# Design review of a minibinder against a Microvirga DUF930 domain-containing protein

Target sequence: MLPLFEEETRLEQLCDLEAMAQIAALRLFLPDRVVAYAKADTRIVGDTLIADGAAFRSKRLWYGLSFTCGLSANRQAVESFAFTLGSEIPQRLWEKYNLPDPSLDSD

Starting binder sequence: MRELRINDNIYALIEDLEEGWLVYVYDKDDELLETIAYPKKYTSDEDLEDELFEAVEELEEKLR

All structures and outcomes here were computed predictions, and none came from an assay.

## E19Y and E34G

The mutant carrying E19Y and E34G was predicted to bind more weakly than the baseline, at this point the starting design. Binder Glu19, in a loop, had rested against target Ala25, while Glu34, in the binder's fourth strand, lay against target Thr84. The mutant could not be placed reliably on the target. Glycine may have loosened the strand, or tyrosine may have crowded the target helix, but the two effects could not be separated.

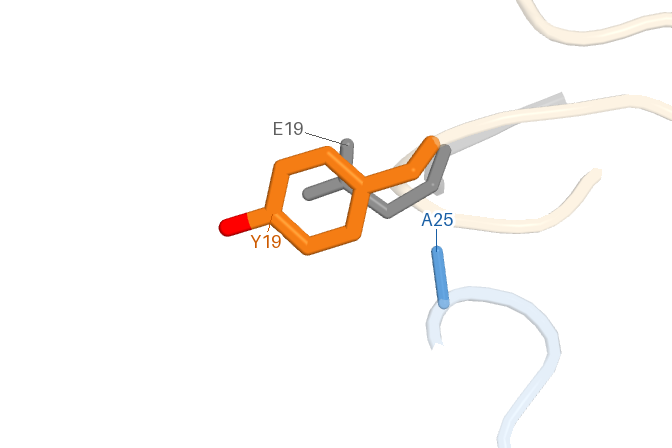
E19Y beside target Ala25, with the old side chain in gray, the new one in orange and the target in blue. Throughout, dashed lines are the polar contacts of just the one model drawn; only those that persist from model to model count as bonds in the text.

## T35I and Y38W

Applied together, T35I and Y38W were predicted to be detrimental to binding. Both sat in the binder's fourth strand, where Thr35 had formed a backbone hydrogen bond with target Leu85 and Tyr38 had leaned on target Ala82. No dependable model of the complex emerged. Isoleucine can make the same backbone bond, so side-chain fit was a likelier problem, whether from the lost threonine hydroxyl or the larger tryptophan ring.

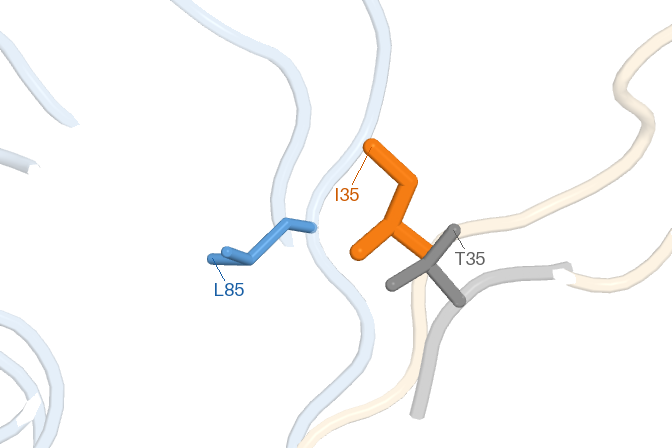
T35I shown with target Leu85.

## P39A and K41S

Given P39A and K41S, the mutant was expected to fall far short of the baseline in binding. Binder Pro39, in the fourth strand, had nestled against target Gln22 and Phe81, and binder Lys41, in the following loop, had formed a salt bridge with target Glu18. The mutant's position on the target was uncertain. It had given up both a rigid packing ring and a complementary charge, and either loss could have mattered.

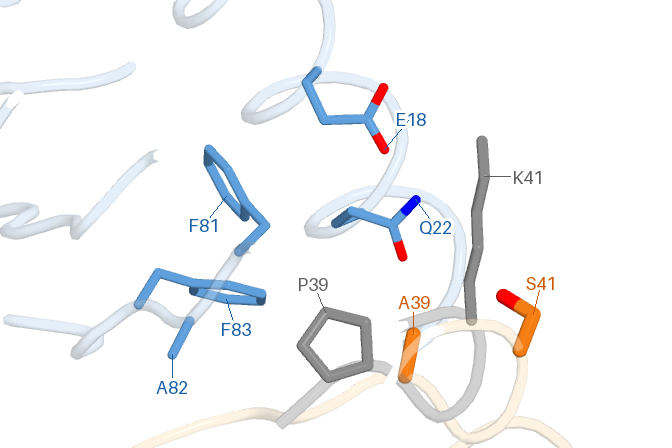
P39A and K41S laid onto the earlier design's pose, with target Glu18, Gln22, Phe81, Ala82 and Phe83.

## I36M

For the I36M mutant, the predicted strength of binding shrank. Binder Ile36 had only grazed target Phe83 and Thr84, yet replacing it left no convincing bound arrangement. Beta-branched isoleucine favors an extended backbone, whereas methionine is more flexible, so the original residue may have helped mainly by holding the fourth strand in shape.

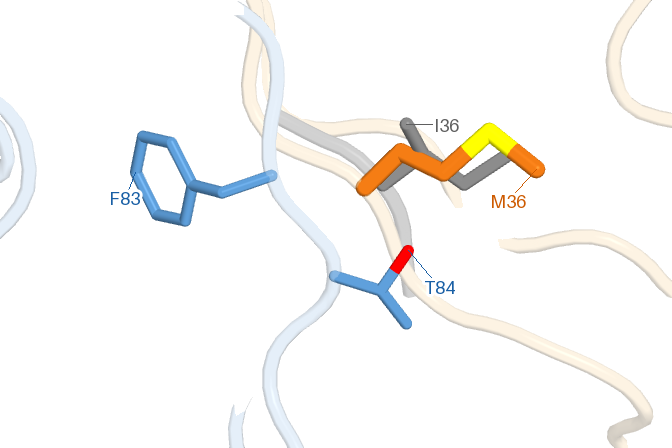
I36M laid onto the earlier design's pose, with target Phe83 and Thr84.

## T35V and A37Y

With T35V and A37Y, the binder was modelled as binding far less avidly. Binder Thr35 and Ala37 had paired their backbones with target Leu85 and Phe83 respectively, and the alanine also sat against that phenylalanine. The new contacts could not be established. Valine is about the size of threonine, while tyrosine is much larger than alanine, so crowding that pried the strands apart was a plausible cause, although A37Y was never tested alone.

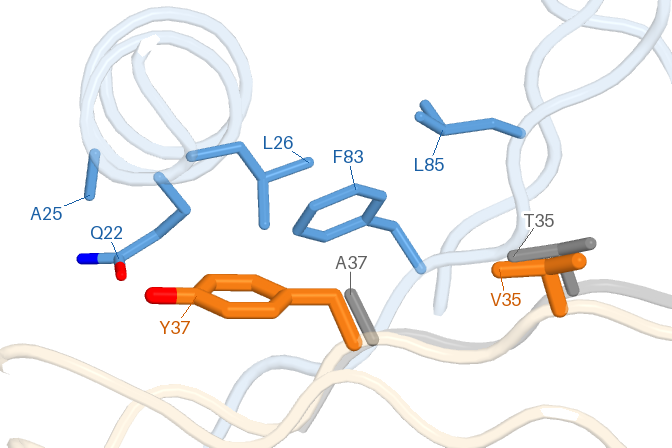
A37Y and T35V with target Gln22, Ala25, Leu26, Phe83 and Leu85.

## L22Y and T35I

Combining L22Y with T35I greatly impaired predicted binding. Leu22, in the binder's third strand, had brushed target Leu26, Leu28 and Leu85, the last also being the backbone partner of binder Thr35. The mutant had no trustworthy placement. A larger ring with a polar tip may have suited this leucine patch poorly, though the accompanying isoleucine could have shared the blame.

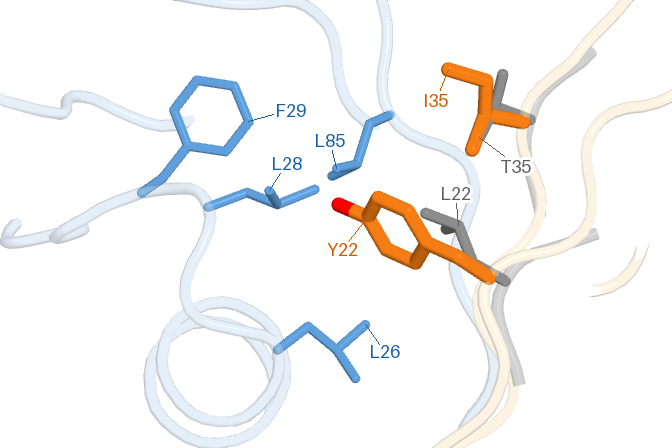
L22Y and T35I with target Leu26, Leu28, Phe29 and Leu85.

## E34Q

The E34Q substitution greatly improved predicted binding relative to the baseline, which was still the starting design. Gln34, in the binder's fourth strand, lay against target Thr84 just as the glutamate had. New contacts appeared elsewhere, between binder Leu17 and target Leu26 and between binder Pro39 and target Phe83. Removing a negative charge while keeping the side chain's shape may have let this acidic binder settle more closely against the target. The mutant became the baseline.

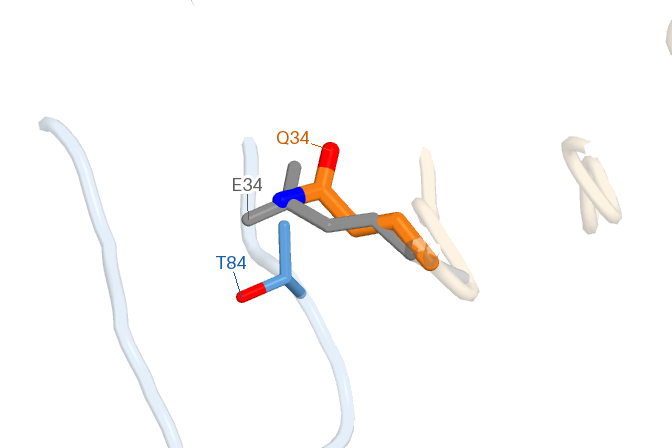
E34Q shown with target Thr84.

## E19A and T35I

Applied to the new baseline, E19A and T35I were predicted to be highly detrimental to binding. Binder Ala19 still touched target Ala25. Binder Ile35 kept the backbone hydrogen bond to target Leu85 but lost the packing that threonine made against that residue in this baseline. Preserving that hydrogen bond was therefore not enough, although so modest a change in contacts did not fully explain the size of the drop.

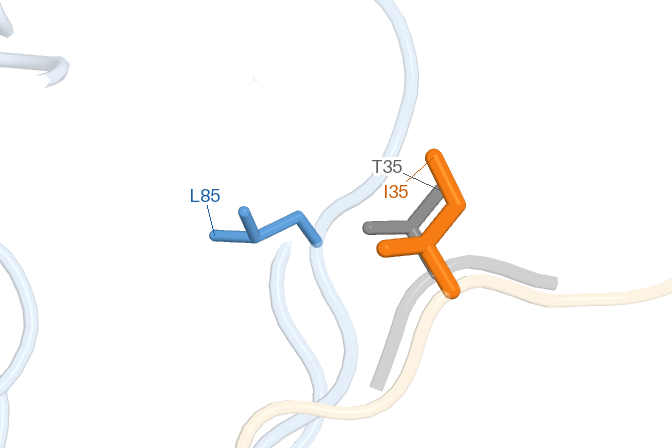
T35I beside target Leu85.

## E3R

Given E3R, the mutant was expected to roughly equal the baseline in binding. Position 3, in the binder's first strand, made no lasting contact with the target as either glutamate or arginine. A charge reversal at this site away from the interface appeared to be tolerated, but it was not carried forward.

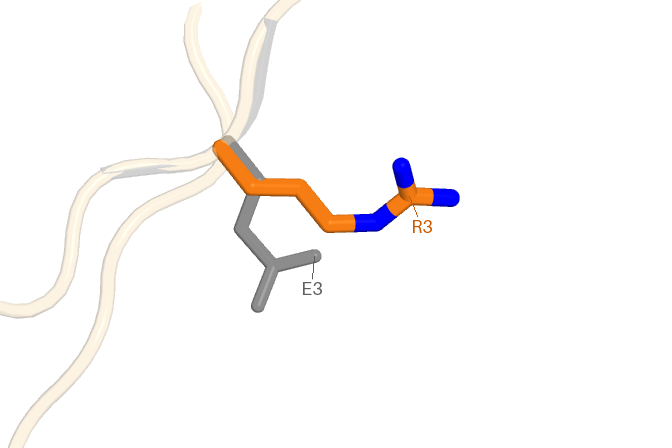
E3R, with no target residue close enough to be drawn.

## E15N and F53H

For the mutant with E15N and F53H, computed binding strength shrank sharply. Neither position 15, in the binder's second strand, nor position 53, in its helix, engaged the target before or after, so the contacts offered no explanation. A more polar histidine may have disturbed the binder's internal packing, or asparagine may have destabilized the strand.

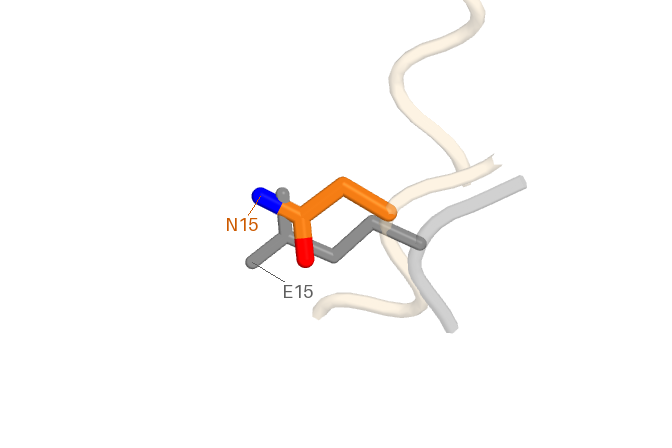
E15N, with no target residue near enough to show.

## Y38F and K41V

With Y38F and K41V, the binder was predicted to hold the target much less avidly. Binder Phe38 kept the tyrosine's contact with target Ala82. Binder Val41, however, could not reproduce the lysine's salt bridge to target Glu18 and merely skimmed target Gln22. The missing charge pair was the most visible explanation, though a role for the tyrosine hydroxyl could not be excluded.

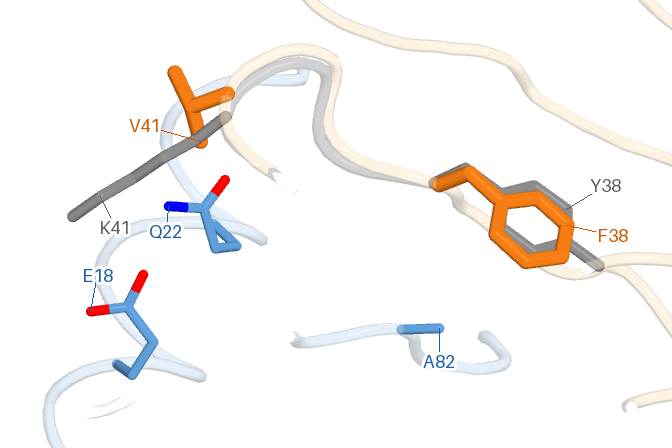
Y38F and K41V with target Glu18, Gln22 and Ala82.

## E51K and E57A

Pairing E51K with E57A improved predicted binding. Both positions lay in the binder's helix, and neither had a persistent target contact in either form, so direct interactions did not account for the gain. Reducing the excess negative charge may have eased repulsion within the binder or toward the target, and alanine also favors helices. Both substitutions joined E34Q in the baseline.

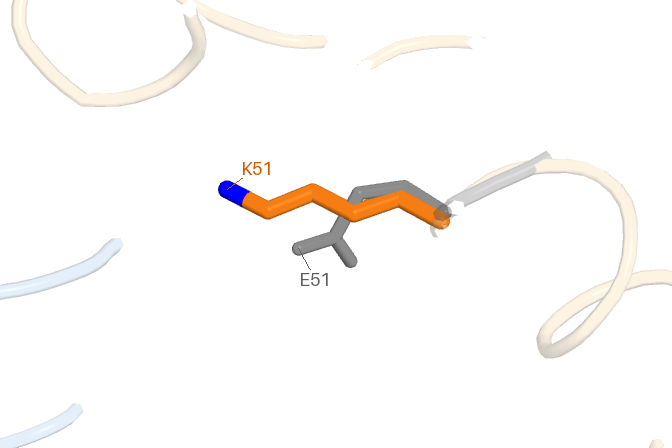
E51K, with no target residue within drawing range.

## L22W and I36T

The mutant carrying L22W and I36T was computed to bind far more weakly than the baseline. Binder Leu22 had lightly touched target Leu26, Leu28 and Leu85, and binder Ile36 had done likewise with target Phe83 and Thr84. No reliable complex was obtained. Tryptophan added bulk to the third strand and threonine made the fourth less hydrophobic, and either might have upset the packing that supported the binding edge.

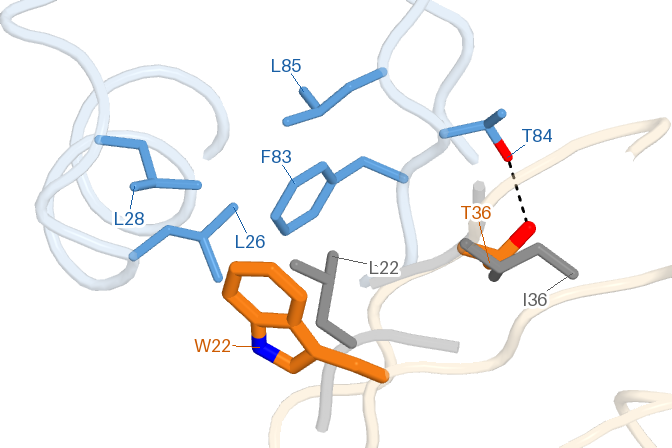
L22W and I36T with target Leu26, Leu28, Phe83, Thr84 and Leu85.

## E18I and E19I

Applied to the loop before the binder's third strand, E18I and E19I were predicted to be strongly detrimental to binding. The binder's own Glu18 had made glancing contact with target Arg27, and its Glu19 had rested on target Ala25. Where the mutant would sit remained unclear. Two branched hydrophobic residues may have strained the turn, and any attraction to the target arginine would also have been lost.

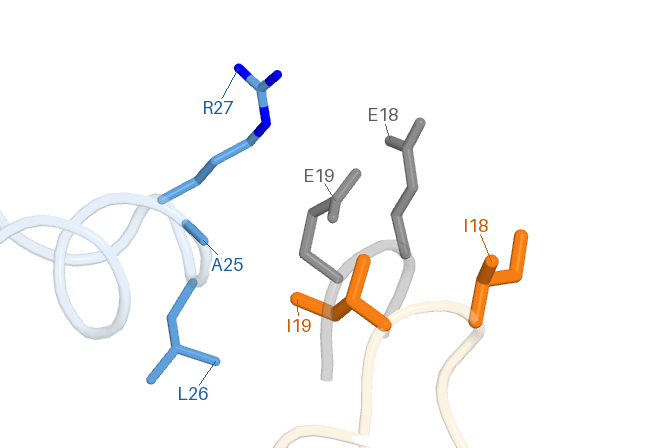
E19I and E18I with target Ala25, Leu26 and Arg27.

## G20A and D27S

Given G20A and D27S, both in the binder's third strand, the mutant was expected to surpass the baseline in binding. Binder Gly20 had lacked a stable target contact, whereas alanine just reached target Leu26. Binder position 27 stayed clear of the target. The added methyl group may have stiffened the backbone or extended the hydrophobic contact, while serine removed another negative charge. Neither was tested alone, and both entered the baseline.

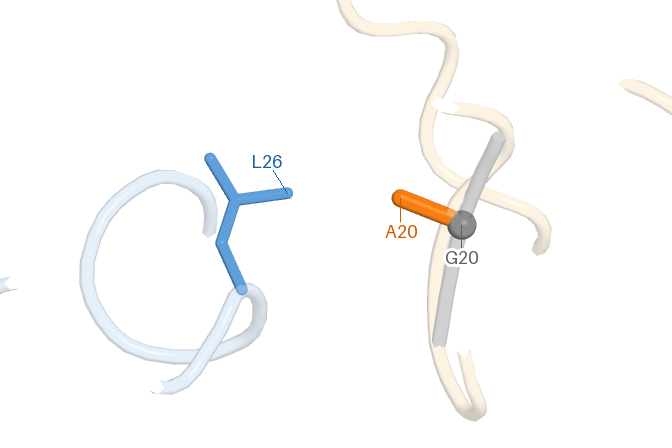
G20A shown with target Leu26.

## A37S

For the A37S mutant, predicted binding strength declined. Binder Ser37 retained both the backbone hydrogen bond and the packing with target Phe83. Farther along the chain, however, binder Pro39 lost its contact with that phenylalanine, and binder Lys41 lost its salt bridge to target Glu18. A hydroxyl in this nonpolar spot may have shifted the strand enough to disturb its neighbors.

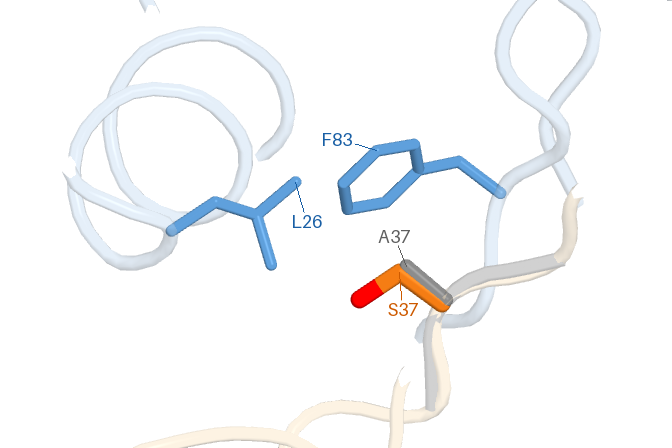
A37S with target Leu26 and Phe83.

## Y42S

With Y42S, the binder was expected to bind far less avidly. Tyr42, in the loop after the binder's fourth strand, had hydrogen-bonded to target Glu18 and lain against that residue as well as target Val78, Glu79, Ser80 and Phe81. The mutant could not be positioned with any certainty. Serine kept a hydroxyl but presumably lacked both the reach for that hydrogen bond and the ring surface to span the target's helix and strand.

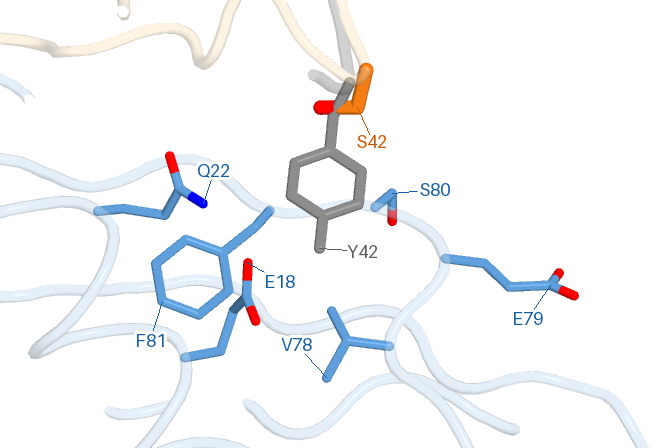
Y42S laid onto the earlier design's pose, with target Glu18, Gln22, Val78, Glu79, Ser80 and Phe81.

## S27E

The S27E substitution left predicted binding about where it was. Neither serine nor glutamate at this position in the binder's third strand made a sustained target contact. Restoring a negative charge at no clear cost suggested that charge removal here was not the main reason for the earlier gain from G20A and D27S. The baseline kept Ser27.

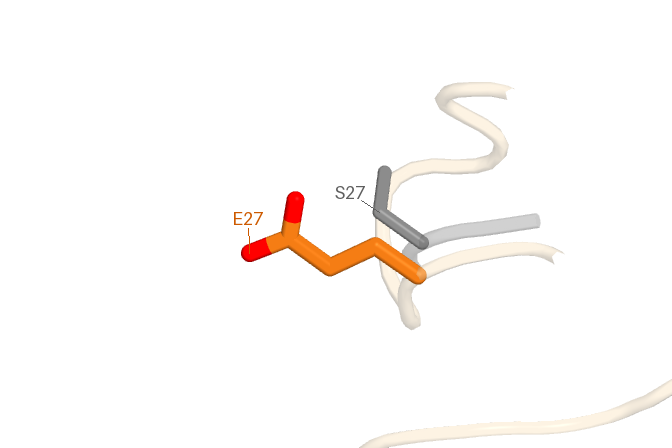
S27E, with no target residue close enough to appear.

## The final design

The best design carried G20A, D27S, E34Q, E51K and E57A. It was predicted to bind far better than the starting design, with a confidently modelled interface.

Final binder sequence: MRELRINDNIYALIEDLEEAWLVYVYSKDDELLQTIAYPKKYTSDEDLEDKLFEAVAELEEKLR

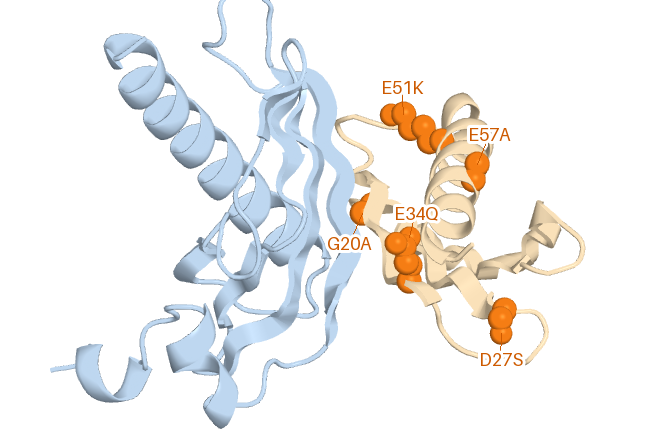
The whole final complex, with the target in pale blue, the binder in pale orange and the side chains that differ from the start as orange spheres.

## What this target wanted from a binder

The predictions favored a binder strand paired with the target's strand, through backbone hydrogen bonds from binder Thr35 to target Leu85 and from binder Ala37 to target Phe83. Along that binder strand, they preferred neutral glutamine to glutamate at 34, isoleucine to methionine at 36 and small, nonpolar alanine to serine at 37. The best design also kept binder Tyr38 against target Ala82 and binder Pro39 against target Gln22, Phe81 and Phe83.

In the following binder loop, the predictions favored tyrosine at 42, with its broad packing and its hydrogen bond to target Glu18. A positive Lys41 directed at the same glutamate also appeared valuable, although it was only replaced alongside other substitutions. Elsewhere in the binder, a less acidic helix and the pairing of Ala20 with Ser27 were favored, while charge changes at 3 and 27 alone made little difference.

The clearest changes to avoid were the single substitutions I36M, A37S and especially Y42S. On the less direct evidence of double mutants, the predictions also disfavored large aromatics at binder positions 22 and 37, replacement of binder Glu19, Thr35, Tyr38 or Pro39, and the combination of E15N with F53H.